# Side-chain swaps in a minibinder against a DinB-like protein

The target was a DinB-like domain-containing protein from Sphaerobacter, possibly a single domain of it. The site was a largely helical surface mixing hydrophobic, polar and charged side chains. No binding was measured; all structures and outcomes are computed predictions.

Target: MPISTDERLAILQDIQREWLALTRAVRDLSDDDLEQGQLANGWTIKVTMGHVTAWERKLIDEIRHLERGEVFNWPHMDVFNPEQAALDASRPAAEIREDFWRTHNELIQLLETTPILSRELVASDTYTHYPDHTAQVMEWRKQIGRG

Starting binder: RRRRRSREEEERRDRQFRELDERVREVVERLEENPDDEEVVEEARAQLREFLEELDDLRDDDDTEDYELNLLEQQIEFYIRLLELMRRRNEERQ

Co-folded model of the target and the binder:
């Protein structure tokens, strides 16, 4: 049974609230900030943005498989995360920025219409995921005096 | 349209962007506080469409890849689409 329009609105608003907090933490940062800023876990800000994007891309792919009645399989995060981080470290900051906003835009438009939307499907890749990284970036900003 | 911007022009564009961002936030806040008020919803739709035009005026032809502008545009476009979903919810409640 599809969720109600009220529940769809609530999910979308939760996603966008946390997305906007994340984007406000990073949108004024320079290429040098993205390449050089190291977060407490040892990742750069650039790699962290790519990590968020990768999990959003995973969710898009998952939804499309499930809508076709197909099983969706994904590698364990202990394998996926370090492999993706290594790939993203070699990418230019401009490419990471482009993927960051374009992938999210694709995801949110899919979630506006998909008949399979539920909190269980989306929470861990979106509104419970973004705040961890927002906090990491905001702590970095505080340590360098950026606010 | 300018191919090169002075420091003063860059600072002016930055102020205009921040002012627009604040106005978008204010419209969104009012919408979220009054989601069932048809007048507020219609006013928000009109304001957000005007904000897209103002945002486009901040772009140079060569700024199609401006990251900050693209993120604000994405936010505005999302709320315009969200207003349609809110209209449908209000119709379902009638």
């Amino acid at each position: 049974m599809p969720i109600s329009t009220d529940e769809r609105l609530a999910i979308l608003q939760d996603i966008q609230r946390e997305w906007l907090a994340l984007t406000r933490a990073v949108r004024d940062l320079s290429d040098d900030d993205l390449e050089q800023g190291q977060l407490a876990n040892g990742w750069t800000i650039k790699v962290t943005m790519g990590h968020v994007t990768a999990w959003e891309r995973k969710l898009i792919d998952e939804i499309r498989h499930l809508e076709r009645g197909e099983v969706f399989n994904w590698p364990h995060m202990d394998v996926f995360n370090p492999e993706q981080a290594a790939l993203d470290a070699s990418r230019p900051a401009a490419e990471i920025r482009e993927d960051f906003w374009r992938t999210h835009n694709e995801l949110i438009q899919l979630l506006e219409t998909t008949p399979i939307l539920s909190r269980e499907l989306v929470a861990s890749d979106t509104y419970t995921h973004y705040p961890d990284h927002t906090a990491q970036v905001m702590e970095w900003r505080k340590q360098i005096g950026r606010g | 349209r300018r191919r090169r911007r002075s420091r003063e022009e860059e600072e002016r564009r930055d102020r205009q962007f921040r002012e627009l961002d604040e106005r978008v936030r204010e419209v969104v806040e009012r919408l979220e506080e009054n989601p069932d008020d048809e007048e507020v919803v219609e006013e928000a739709r009109a304001q957000l469409r005007e904000f897209l035009e103002e945002l486009d005026d901040l772009r140079d032809d060569d700024d199609t890849e401006d990251y900050e502008l693209n993120l604000l545009e994405q936010q505005i476009e999302f709320y315009i689409r969200l207003l349609e979903l809110m209209r449908r919810r209000n119709e379902e409640r009638q």

The 94-residue binder met the site mainly through helix 3, with help from helix 1. Every swap was in the binder, and each trial was built on and compared with the best design so far.

## Trial 1: E68R/L82F

In helix 3, E68 lay against target R27, and L82 against L9, L12 and Q13. The variant was a keeper, predicted to bind better, and both swaps were carried forward. R68 still touched R27, and F82 covered L9 and Q13. The ring may have suited that partly hydrophobic patch, but the contacts did not explain the gain.

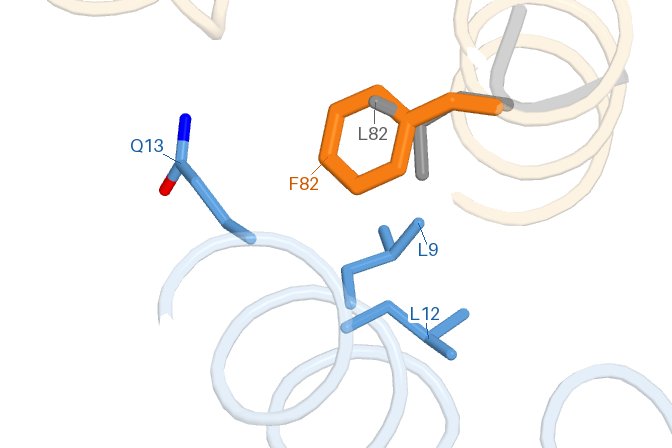
L82F beside target L9, L12 and Q13, with the old side chain gray, the new one orange and target residues blue. Each close-up shows one of several predicted models, with close polar atoms joined by dashes; a bond that most other predictions lack is treated as absent in the text.

## Trial 2: L71D/F78N/R89Y

Along helix 3, L71 touched target T23 and W101, F78 touched L12, Q16 and I108, and R89 lay on T5 and L9 while salt-bridging D6. The swaps rendered the binder far less potent in the prediction and were dropped. The pose shifted: D71 met R27, N78 hydrogen-bonded to Q16, and Y89 to the E112 backbone. Losing two hydrophobic side chains and a salt bridge probably unseated the helix.

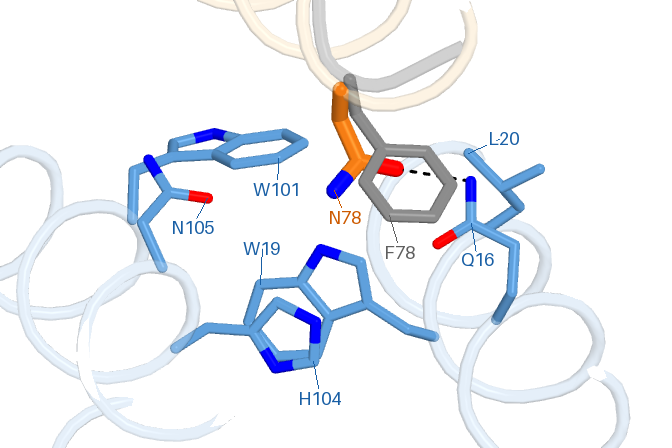
F78N near target Q16, W19 and W101, with the old binder laid onto the new pose.

## Trial 3: E65N/F82K/L85R

Loop residue E65 had no steady contact, while F82 and L85 in helix 3 shared target L9. The swaps made predicted binding much weaker and were discarded. No reliable pose emerged, plausibly because two positive charges had replaced the hydrophobic cover over L9.

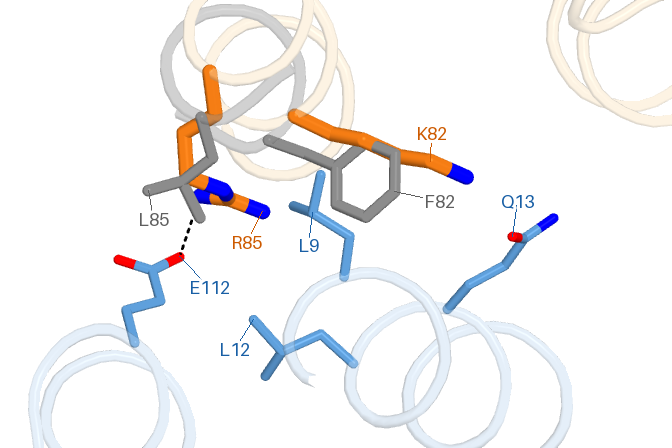
L85R and F82K with target L9, L12, Q13 and E112.

## Trial 4: R23K/N70H

R23 in helix 1 made no lasting contact, and N70 in helix 3 rested on target W101. The predicted verdict for binding was no change, so neither swap was kept. K23 stayed off the target and H70 also rested on W101, leaving the interface much as before.

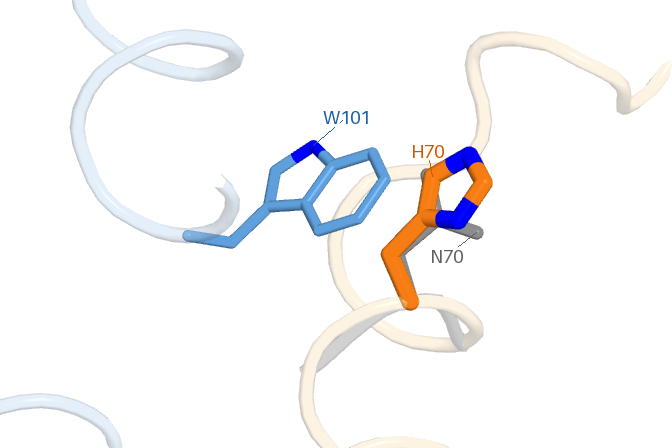
N70H beside target W101.

## Trial 5: R68K/Q74N/L85M

In helix 3, R68 touched target R27, L85 touched L9, and Q74 hydrogen-bonded to W19 and the W101 backbone. The variant brought no predicted gain or loss and was set aside. K68 kept R27, M85 reached L9 and L12, and the shorter N74 merely touched N105. The two hydrogen bonds appeared dispensable.

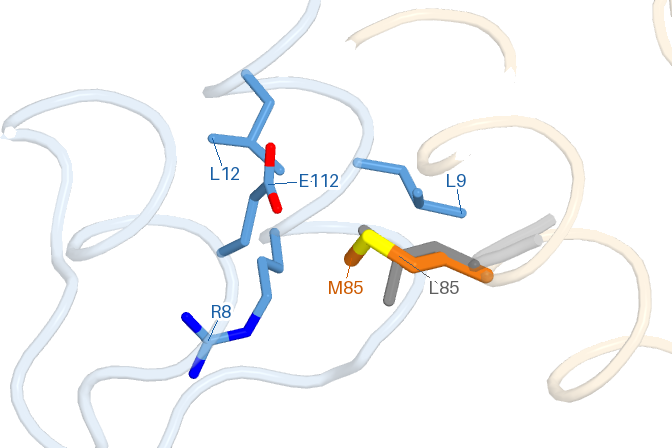
L85M with target R8, L9, L12 and E112.

## Trial 6: F17W/Y67A/Q75W

F17 in helix 1 lay on target R27; in helix 3, Y67 touched R27 and R97, and Q75 touched L20. The swaps left the binder less potent in the model and were dropped. W17 kept R27 and W75 added R24, but A67 retained only R97. Removing the ring at 67 was a plausible cause, though either tryptophan could have contributed.

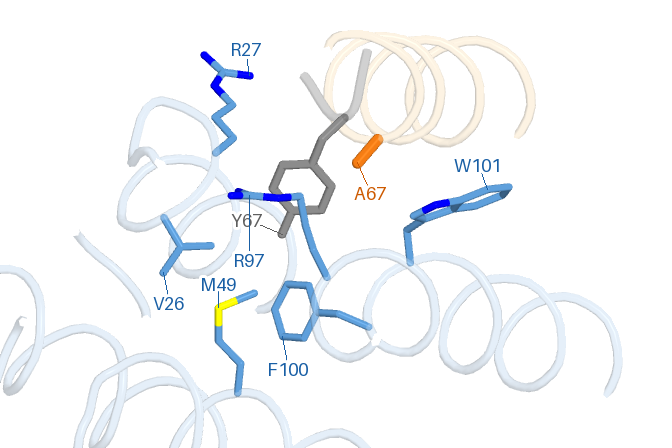
Y67A among target V26, R27, M49, R97, F100 and W101.

## Trial 7: Y67W/F82L

Y67 touched target R27 and R97, and F82 touched L9 and Q13. The pair made predicted binding no different and was not kept. W67 spread into the pocket formed by V26, R27, M49, R97, F100 and W101, while L82 regained L12. Either the wider contact added little, or undoing L82F offset it.

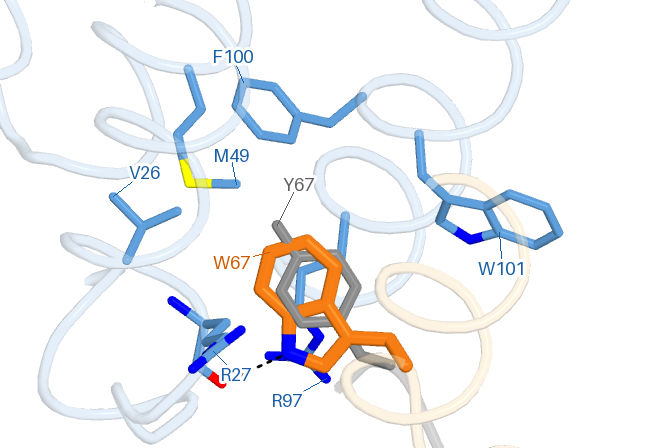
Y67W among target V26, R27, M49, R97, F100 and W101.

## Trial 8: F17Q/F78L

F17 lay on target R27, and F78 spanned L12, Q16 and I108. The computed verdict for binding was severe impairment, and the pair was discarded. Q17 left the target and L78 held only I108, despite new hydrogen bonds from binder Q75 to T23 and R27. Leucine was probably too small to span the patch, although two rings were lost at once.

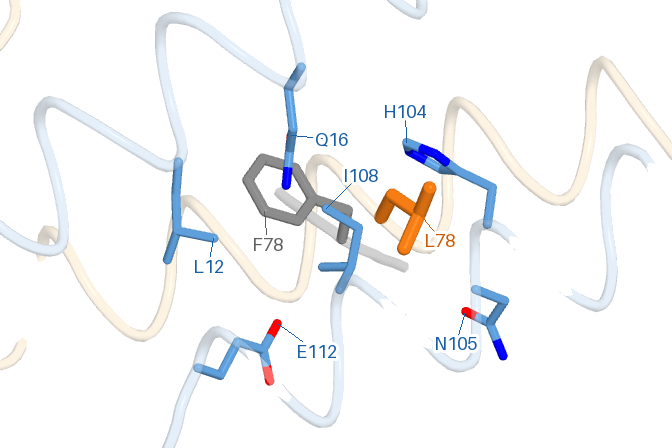
F78L with target L12, Q16 and I108.

## Trial 9: V41L/Y67F/N70H

V41 in helix 2 had no steady contact, Y67 touched target R27 and R97, and N70 touched W101. This variant was predicted to bind better, and all three swaps were carried forward. F67 settled among V26, R27, M49, R97, F100 and W101, H70 stayed on W101, and binder E32 gained a hydrogen bond to Q13. L41 remained off the target. Shedding the hydroxyl may have suited the largely hydrophobic pocket, but Y67F was never tested alone.

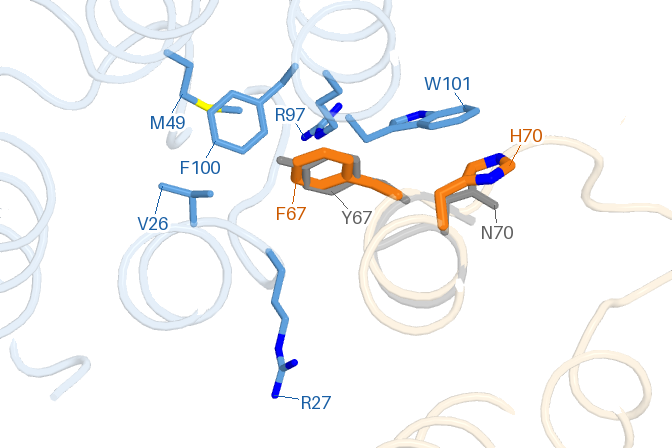
Y67F and N70H with target V26, R27, M49, R97, F100 and W101.

## Trial 10: D21E/D61A/Q75H

D21 in helix 1 salt-bridged target R24 and R27, loop residue D61 had no stable partner, and Q75 touched L20. The swaps left predicted potency about equal and were not adopted. E21 bridged only R27, H75 kept L20, and binder F17 and R25 lost their contacts. Helix 1 seemed to tolerate a looser fit.

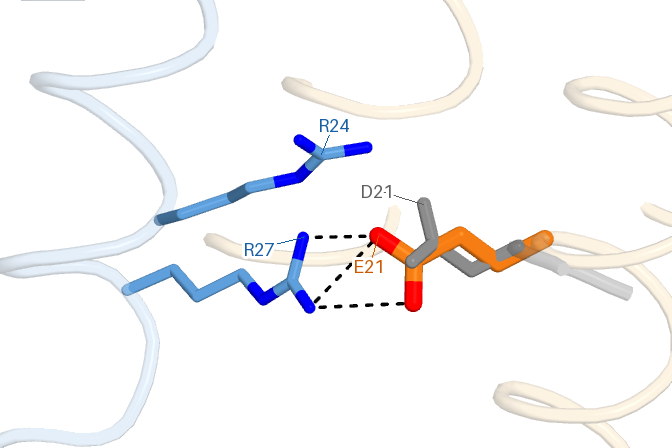
D21E beside target R24 and R27.

## Trial 11: V28A/Q75H

V28 in helix 1 lay off the interface, and Q75 touched target L20. Modelled binding was no different, and the pair was set aside. A28 made no steady contact and H75 again leaned on L20, apparently a like-for-like replacement.

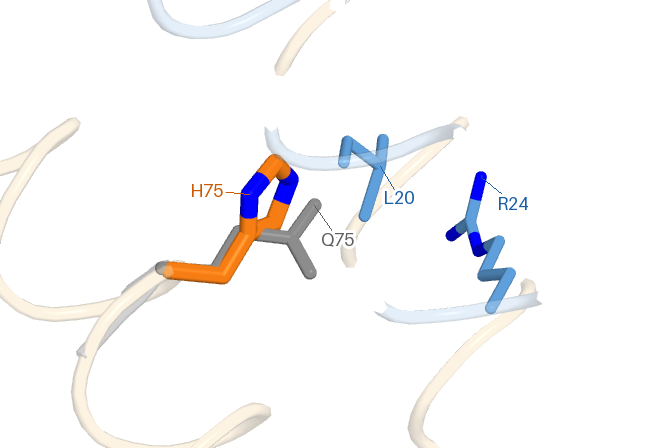
Q75H beside target L20 and R24.

## Trial 12: F78Y/R81Y/F82Q

In helix 3, F78 and F82 together covered target L9, L12, Q13, Q16 and I108, while R81 touched Q109 and salt-bridged E112. The predicted verdict was severe impairment of binding, so the swaps were dropped. Y78 moved to Q16 and L20, Y81 disengaged, and Q82 held only Q13. Uncovering hydrophobic surface and breaking the salt bridge could both have mattered.

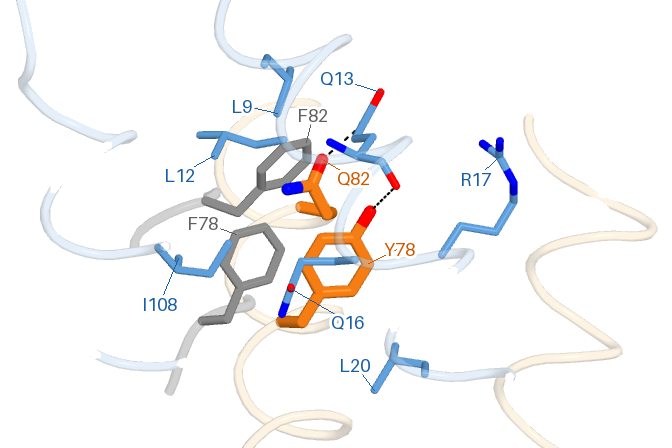
F78Y and F82Q with target L9, L12, Q13, Q16, L20 and I108.

## Trial 13: E32R/Q74S/F78W

E32 in helix 1 hydrogen-bonded to target Q13, Q74 bonded to W19 and the W101 backbone, and F78 spanned L12, Q16 and I108. The variant showed no computed gain or loss and was not kept. R32 lost contact and S74 bonded to N105. W78 preserved the phenylalanine's contacts and hydrogen-bonded to E112, suggesting that a large ring served as long as it covered this patch.

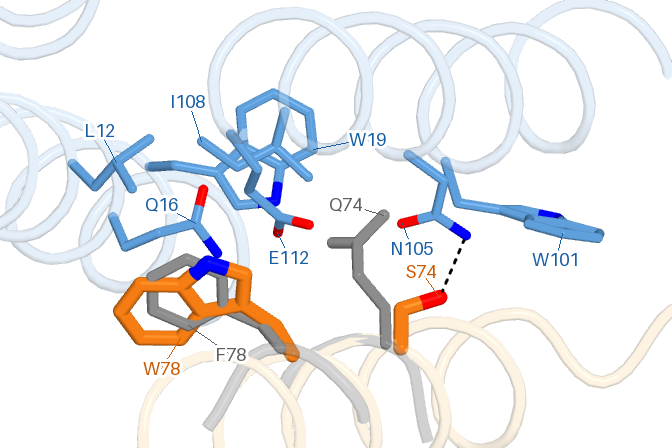
F78W and Q74S with target L12, Q16, W19, N105, I108 and E112.

## Trial 14: F67E/R81F/R93S

In helix 3, F67 filled its pocket, while R81 and R93 salt-bridged target E112 and D6, respectively. The swaps rendered the binder far less potent in the prediction and were discarded. E67 touched R97 and hydrogen-bonded to W101 but left the rest of the pocket. F81 only rested on E112, and S93 lost contact. The emptied pocket and broken salt bridges were all plausible causes.

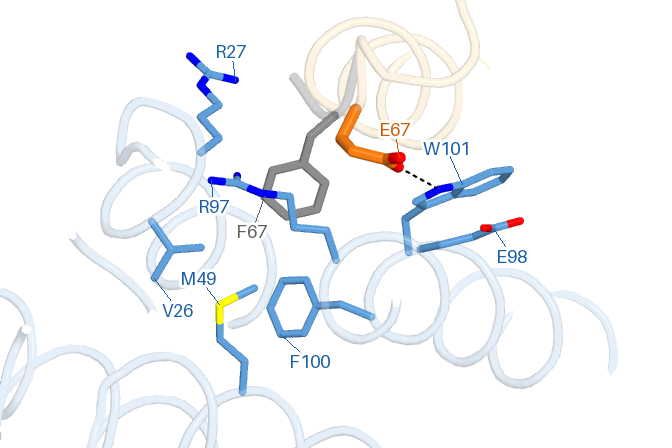
F67E among target V26, R27, M49, R97, F100 and W101.

## Trial 15: D62F/Q74A

Loop residue D62 had no steady contact, and Q74 hydrogen-bonded to target W19 and the W101 backbone. The pair made predicted binding no different and was set aside. F62 found no partner and A74 only grazed N105, further evidence that those bonds contributed little.

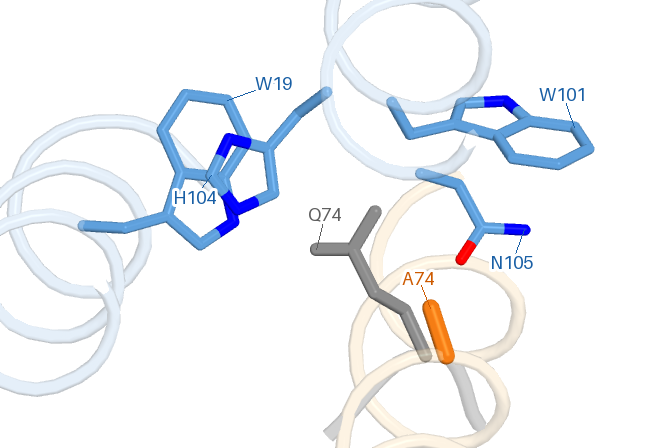
Q74A with target W19, W101, H104 and N105.

## Trial 16: R25E/L31I/Q75N

In helix 1, R25 lay against the like-charged target R24 and L31 was off the interface; in helix 3, Q75 touched L20. The computed verdict for binding was no change, and the swaps were not adopted. E25 salt-bridged R24, N75 hydrogen-bonded to Q16, and I31 stayed clear. Exposure to water may have limited the value of the new polar pairs.

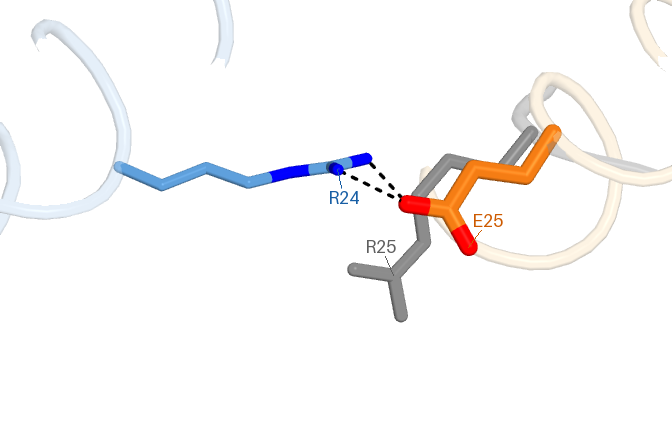
R25E beside target R24.

## The overall best design

The best design came from trial 9 and carried V41L/Y67F/E68R/N70H/L82F. It was predicted to bind far better than the start, with a confidently modelled interface.

Final binder: RRRRRSREEEERRDRQFRELDERVREVVERLEENPDDEEVLEEARAQLREFLEELDDLRDDDDTEDFRLHLLEQQIEFYIRFLELMRRRNEERQ

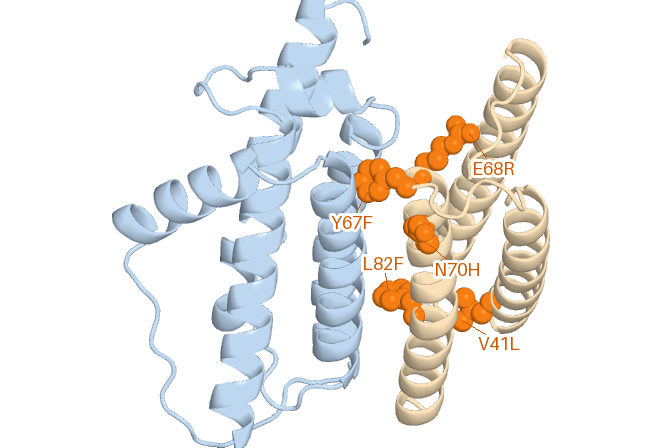
The final complex, with the target pale blue, the binder pale orange and side chains changed from the start as orange spheres.

## What this target wants

The predictions favored hydrophobic anchors along binder helix 3, although every position was judged from combined swaps. Position 67 suited an aromatic ring, phenylalanine in the best design, in the pocket by target V26, M49, F100 and W101. Position 78 suited phenylalanine or tryptophan over target L12, Q16 and I108. Around target L9, phenylalanine or leucine served at 82, and leucine or methionine at 85.

The predictions also favored retaining binder L71 against target T23, and the salt bridges from binder R81 to E112 and from R89 and R93 to D6. Binder positions 21, 25, 32, 74 and 75 were more forgiving, and extra polar contacts there brought no evident gain. The changes to avoid were charged or small polar side chains at the anchors, alanine at 67, and leucine or tyrosine at 78, all of which appeared only in designs predicted to bind worse.